Designing a minibinder against a DUF5659 domain

The surface this binder covers is made of neighbouring helices and a loop with exposed backbone, and it is largely hydrophobic, with charged residues at its edges. It belongs to a DUF5659 domain-containing protein from unclassified Candidatus Peregrinibacteria. All structures and binding effects here come from computed models of the complex, with nothing measured.

Target sequence: MSTHETYNTSDLPQASFLHAAGIPLVKIERIDERRSEFQFEHTADIQKLLQIFASGREVSMVPSRLLASHKHLKSLLWSQP

Starting binder, 92 residues: SNKLIQIFTFTAPGPLTEKKRKKIYQRLDDIIDMLEDFGLKATLDITEDKNGDITLVTIIAKPDDDDDDDDDDGLLVIRTKQEVFNFDDDDD

In silico complex, binder last:
């Protein structure tokens, strides 16, 4: 019912980090022949994660979740026409 | 631009069959492939006991040093919790 702004990024490492941290992926959109954007829900939690990503703070993360997120996002990129 | 450093530490339960060992190495390969997609260079260190069973795996991933300048010195350190290779109901 509510409209949201999205956070868009074409950076696979950042997208994998966000996805593994639990930020919902809304959509992947092809921008042109060579680029795609991952669109995430713009929640209050995403700002904290982006700040951690930029600041170099240590974060605890399960390796298998990060790997699964990375494989999932790469698979989605490859399945796009 | 951020520098990403990831440190992964794993243990493996019990004696390793050939199938379990193969699964461990496959997962390590997958992790290294992911780190390379992130633009990181990974160093792998495997420790085995007297029986040849893997007791500790440490992976340290650092930015590739070919680029000698970064305007933004942000450093992201992801320190994972120690993870045990879980072979669930693997019947092998």
């Amino acid at each position: 019912m509510s409209t949201h702004e999205t956070y868009n990024t074409s950076d696979l490492p950042q997208a994998s980090f966000l996805h593994a941290a639990g930020i919902p992926l809304v959509k992947i959109e092809r921008i042109d022949e060579r680029r795609s954007e991952f669109q995430f829900e713009h929640t209050a939690d995403i700002q904290k994660l982006l700040q951690i990503f930029a600041s170099g703070r240590e974060v605890s993360m399960v390796p298998s979740r990060l790997l699964a997120s990375h494989k999932h996002l790469k698979s989605l990129l490859w399945s796009q026409p | 631009s951020n520098k990403l450093i990831q440190i992964f530490t794993f243990t493996a339960p019990g004696p390793l069959t050939e199938k379990k060992r193969k699964k461990i190495y496959q997962r390590l390969d997958d992790i290294i492939d992911m780190l390379e997609d992130f633009g990181l260079k990974a160093t792998l260190d495997i420790t085995e006991d007297k029986n040849g069973d893997i007791t500790l795996v440490t992976i340290i991933a650092k930015p590739d040093d070919d680029d000698d300048d970064d305007d933004d010195d942000g450093l992201l350190v992801i320190r994972t919790k120690q993870e045990v290779f879980n072979f669930d109901d693997d019947d092998d």

Initially, the binder's first helix lies against target L66, L67, H70, K71 and K74. Its fourth strand pairs with the target loop at V59, and its first strand touches target P63. Each candidate changes binder residues in the running best and is compared with it.

Q: What does D73E do in a binder loop?

A: The modelled interaction stays about the same. Neither acid makes lasting contact with the target, so the extra length probably has nothing to reach.

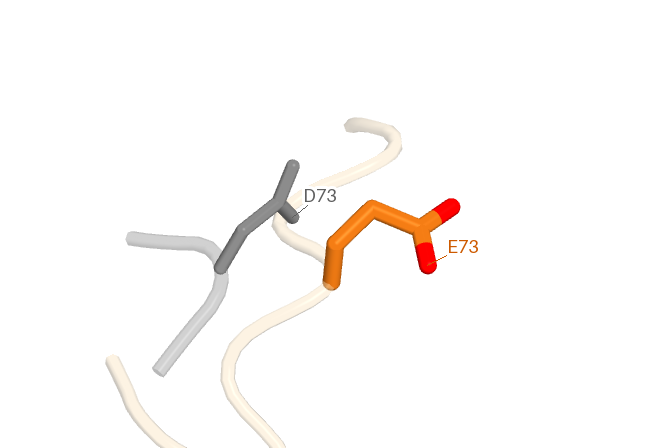
D73E, with no target residue near enough to draw; close-ups show old side chains in gray, new ones in orange and target residues in blue. These views use one predicted model apiece and draw its polar contacts as dashes; a bond that most other predictions lack is treated as absent in the text.

Q: How does D30W/L76Y fare?

A: The modelled interaction gets weaker. Helix residue D30 had a salt bridge with target K71, and strand residue L76 rested against target F53. Lost charge or added bulk could be responsible, but no reliable pose emerges to tell us.

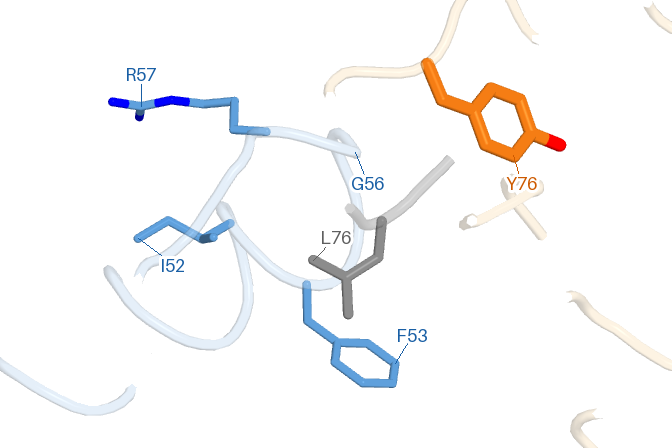
L76Y, overlaid on the earlier pose, near target I52, F53, G56 and R57.

Q: What follows from Q6M/D37N/E83A?

A: A weaker modelled interaction, with an uncertain pose. Q6 only grazed target L66, but D37 formed a salt bridge with target K74, and E83 hydrogen-bonded to target S64. Removing both acids may be costly, though their effects cannot be separated.

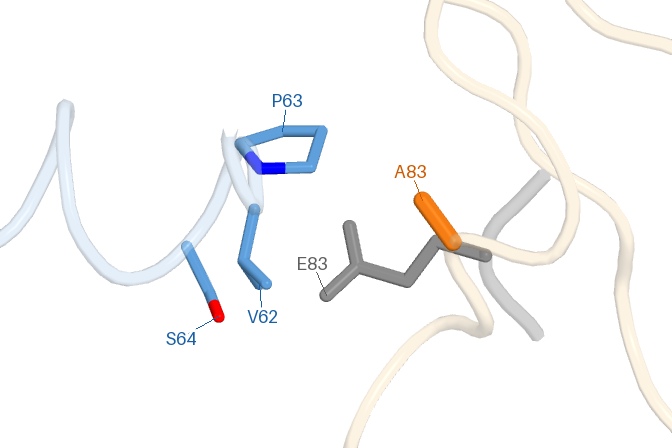
E83A, overlaid on the earlier pose, near target V62, P63 and S64.

Q: Does N2D matter, near the binder's N-terminus?

A: The modelled interaction hardly moves. N2 hydrogen-bonded to the backbone of target F53 and touched A54. The aspartate cannot be placed reliably, so the contacts leave this tolerance unexplained.

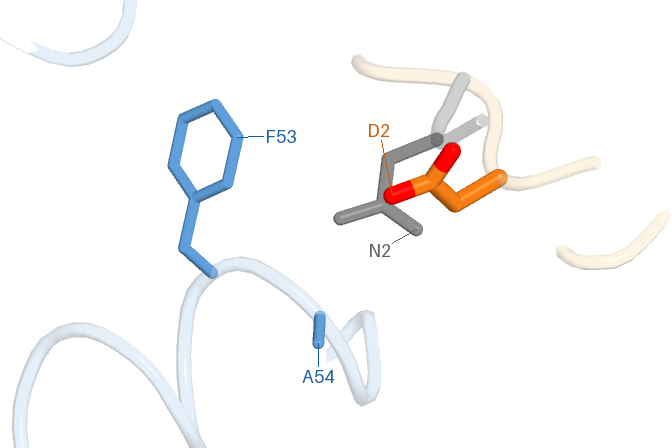
N2D, overlaid on the earlier pose, near target F53 and A54.

Q: What happens with D37P in the first helix?

A: The modelled interaction weakens. Proline can supply neither the hydrogen bond to target H70 nor the salt bridge to K74, and it tends to distort helices. Either cause is plausible, as the pose is unresolved.

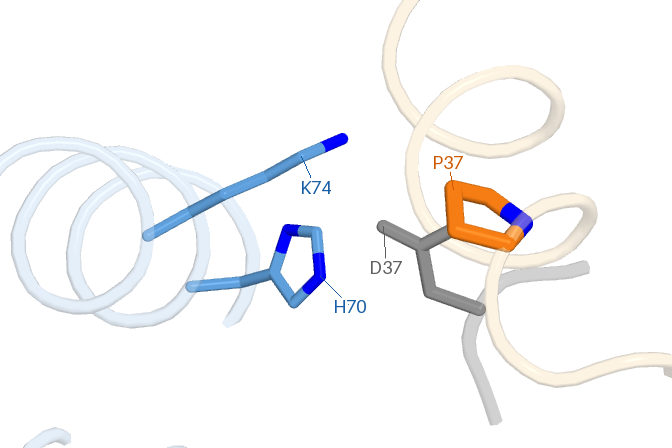
D37P beside target H70 and K74.

Q: How does L76M/K81R compare?

A: It leaves the modelled interaction much as it was. L76 lay against target F53, while K81 only brushed target S60, M61 and P63. Both changes conserve chemical character, which may explain the result, though there is no dependable pose.

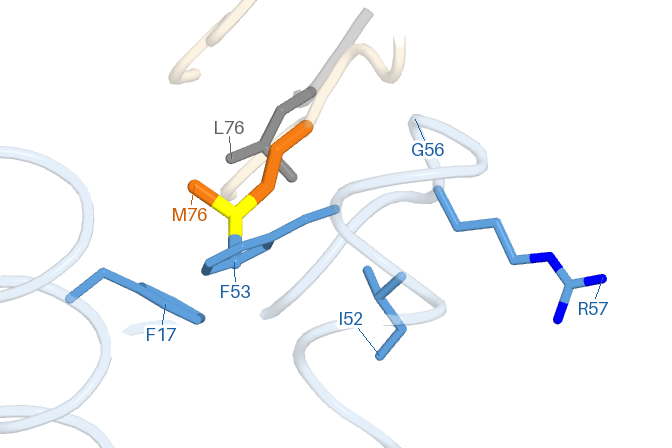
L76M among target F17, I52, F53, G56 and R57.

Q: What about L75F on the fourth strand?

A: The modelled interaction is essentially unchanged. Leucine skimmed target S55, G56 and R57, and phenylalanine skims just the first two. The ring apparently finds little to bury itself against.

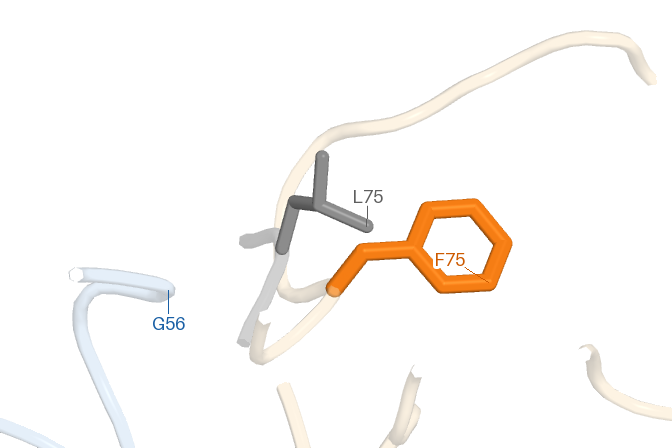
L75F next to target G56.

Q: Where does K81R/E83Q lead?

A: To a weaker modelled interaction, with the pose in doubt. K81 was peripheral, whereas E83 touched target P63 and hydrogen-bonded to S64. Since K81R was tolerated alongside L76M, suspicion falls on the lost charge at 83, without proof.

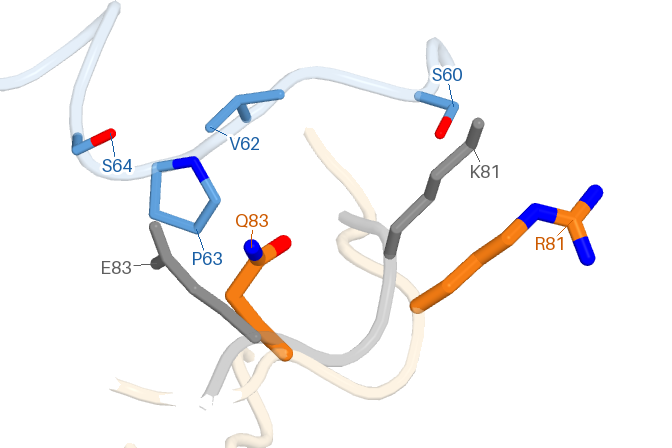
K81R/E83Q near target S60, V62, P63 and S64.

Q: What comes of Q6L/L76R/I78L?

A: The modelled interaction gets stronger, and this candidate becomes the running best. L6 has no steady contact, R76 reaches target A54 as well as F53, and L78 adds target F53 to V59. Fuller coverage of that aromatic ring may help.

The pose also shifts. Binder R27 gains a hydrogen bond to target S64, and K81 a backbone bond to target M61, while V77 loses its backbone bond to target V59 and R79 its salt bridge to target E58. No single change can claim the credit.

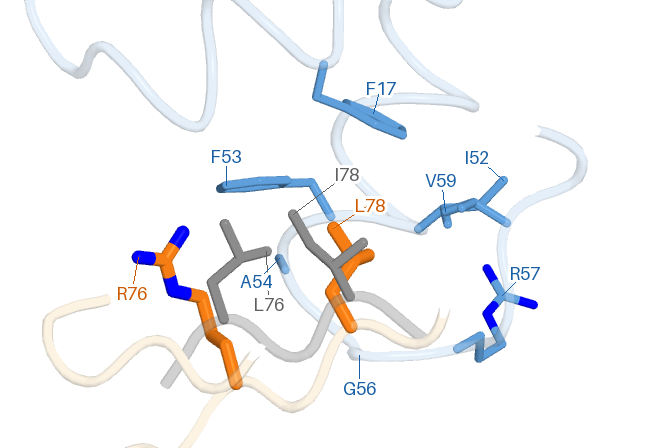
I78L/L76R, with the old binder overlaid on the new pose, near target F53, A54 and V59.

Q: How does the loop take E83I?

A: The modelled interaction becomes weaker. E83 lay along target V62, P63 and S64, hydrogen-bonding to both the side chain and backbone of S64. Isoleucine keeps only the P63 contact, and binder D30 loses its salt bridge to target K71. This spot seems to need a hydrogen-bond acceptor.

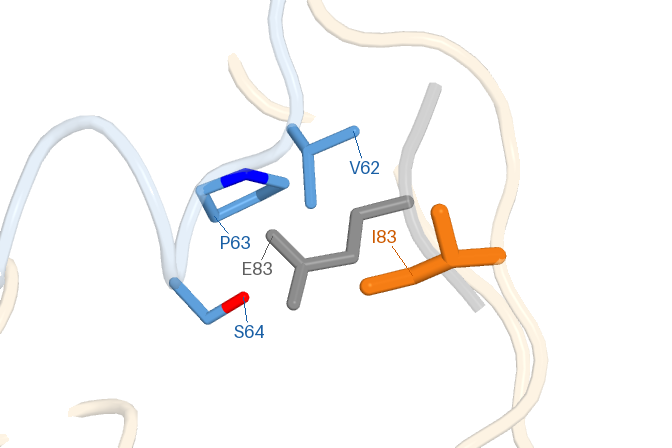
E83I against target V62, P63 and S64.

Q: What is the effect of R76K?

A: It weakens the modelled interaction. Lysine still touches target A54 but lets go of F53. Positive charge alone is evidently insufficient, and arginine's broader, flat tip may cover this patch better.

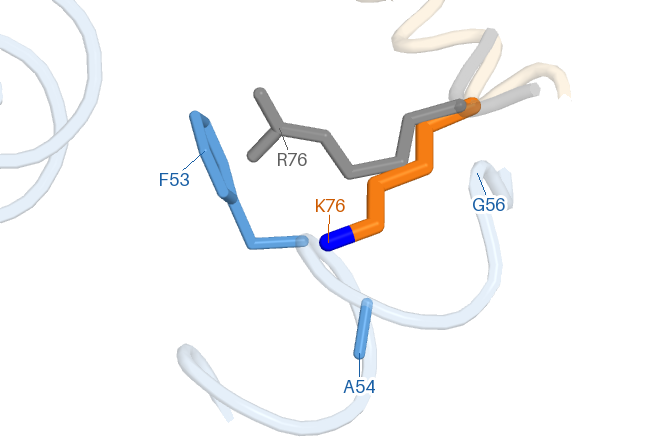
R76K beside target F53, A54 and G56.

Q: How does I31Y/K81E turn out?

A: The modelled interaction strengthens, giving a new running best. Helix residue I31 scarcely reached target P63 and L67. Tyrosine settles against both and hydrogen-bonds to the backbone of target S64, while binder R27 loses its bond to that serine. E81 keeps the backbone bonds to target V59 and M61, trading contact with V62 for S60. The contacts point to tyrosine, although it is not tested alone.

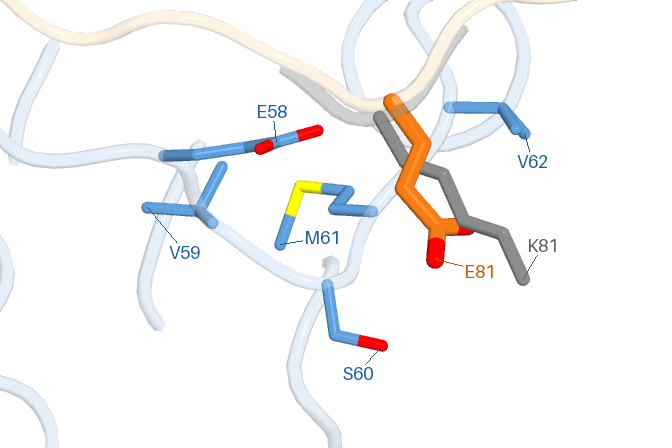
K81E along the target loop from E58 to V62.

Q: What does F8V/M34W/E81V bring?

A: A much weaker modelled interaction, with no trustworthy pose. F8 covered target P63 and L66, M34 fitted against target L66, L67 and H70, and E81 paired with the target loop. Shrinking one hydrophobic residue while enlarging another may spoil the fit around L66, but the cause remains open.

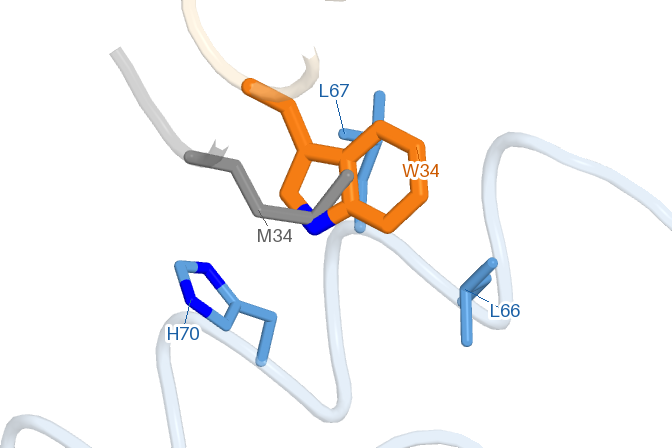
M34W facing target L66, L67 and H70.

Q: What happens when the fourth strand takes T80F?

A: The modelled interaction gets much stronger, and the change is carried forward. Threonine touched only target P63, whereas phenylalanine spans M61, P63 and L66. The ring probably fills a hydrophobic hollow that the small, polar residue left open. Binder D30 also gains packing against target K71.

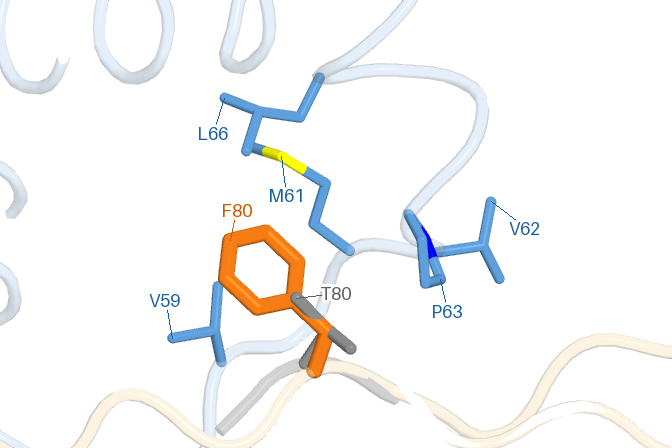
T80F among target V59, M61, V62, P63 and L66.

Q: How does R76Q/E83I perform?

A: The modelled interaction is far weaker. Q76 hydrogen-bonds to the backbone of target F53 and A54 but no longer rests on F53, and I83 loses all steady contact. Backbone bonds from binder V77 to target R57 and from binder E81 to target M61 also disappear. Loosening both ends of the strand may undermine its pairing.

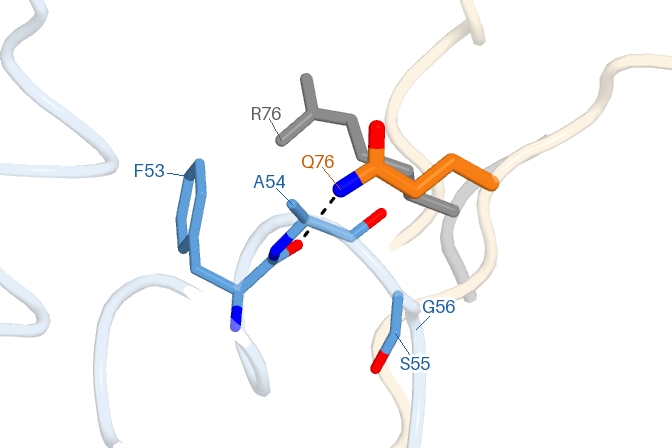
R76Q beside target F53, A54, S55 and G56.

Q: What if E81K restores the original lysine?

A: The modelled interaction holds about level, so E81 stays. Lysine keeps the backbone bond to target M61 and the V62 contact, adding a backbone bond to V59 and contact with S60. Charge seems to matter little here, which supports tyrosine as the source of the I31Y/K81E gain.

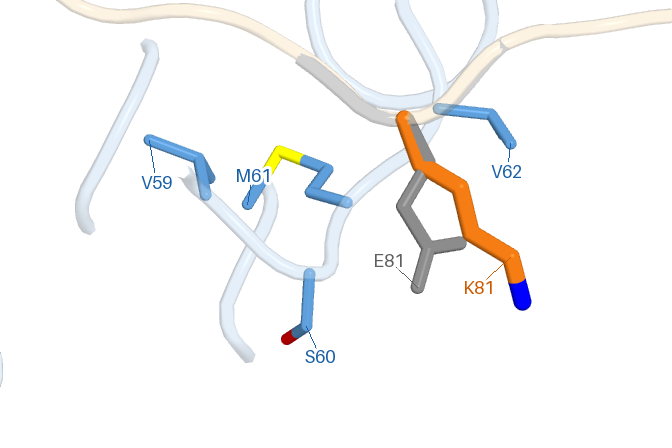
E81K along target V59, S60, M61 and V62.

Q: What results from F10Y/D30F/L78R?

A: The modelled interaction gets much weaker, and the pose is unreliable. F10 sat on target P63, D30 paired with target K71, and L78 nestled among target I52, F53, G56 and V59. Putting a charge into that greasy pocket and removing a salt bridge are both plausible causes.

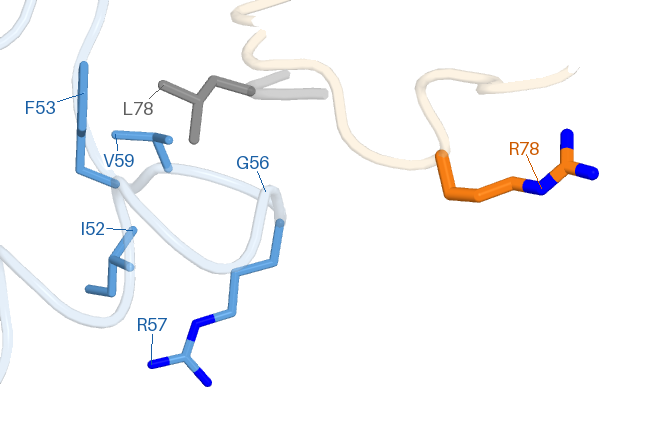
L78R, overlaid on the earlier pose, among target I52, F53, G56, R57 and V59.

Q: What does F38V do in the first helix?

A: It makes the modelled interaction weaker. Phenylalanine bridged target L12, P13, S16 and H70, while valine reaches only L12 and P13. Small contact shifts elsewhere apparently cannot make up for the missing ring.

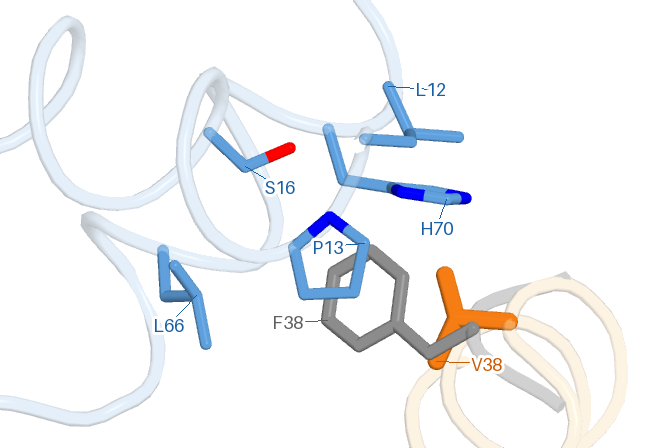
F38V near target L12, P13, S16, L66 and H70.

The overall best design carries Q6L/I31Y/L76R/I78L/T80F/K81E. Its modelled interaction is much stronger than the starting binder's, and its interface is predicted with confidence.

Final binder: SNKLILIFTFTAPGPLTEKKRKKIYQRLDDYIDMLEDFGLKATLDITEDKNGDITLVTIIAKPDDDDDDDDDDGLRVLRFEQEVFNFDDDDD

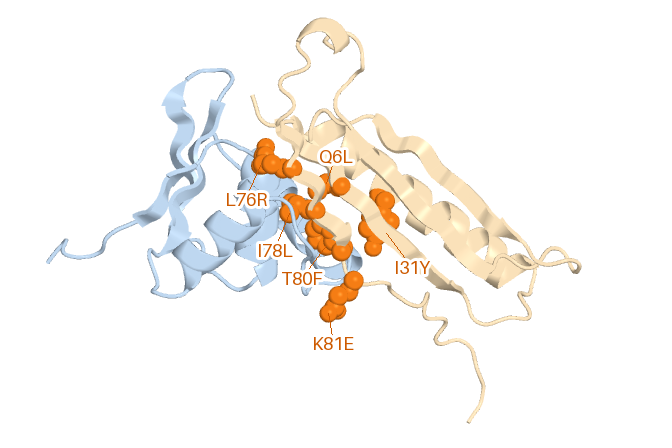
The final complex, with the target pale blue, the binder pale orange and the side chains that differ from the start as orange spheres.

The predictions favor a well-filled hydrophobic centre. The clearest evidence is for binder F80 against target M61, P63 and L66, and for binder F38 between target P13 and H70. Binder F8, F10, Y31, M34 and L78 complete this surface, though they were changed only in combinations.

Around that centre, the models favor backbone pairing of binder residues 77, 79 and 81 with the target loop, arginine at 76 against target F53, and glutamate at 83 for target S64. Binder D30 and D37 supply acids for target K71 and K74. Position 81 accepts either charge, and the changes tried at 2, 73 and 75 make little difference.

The predictions argue against shrinking F38, replacing R76 with lysine, making position 83 hydrophobic or putting proline at 37. More tentatively, avoid charge at 78, extra bulk at 34 and aromatic replacements for D30.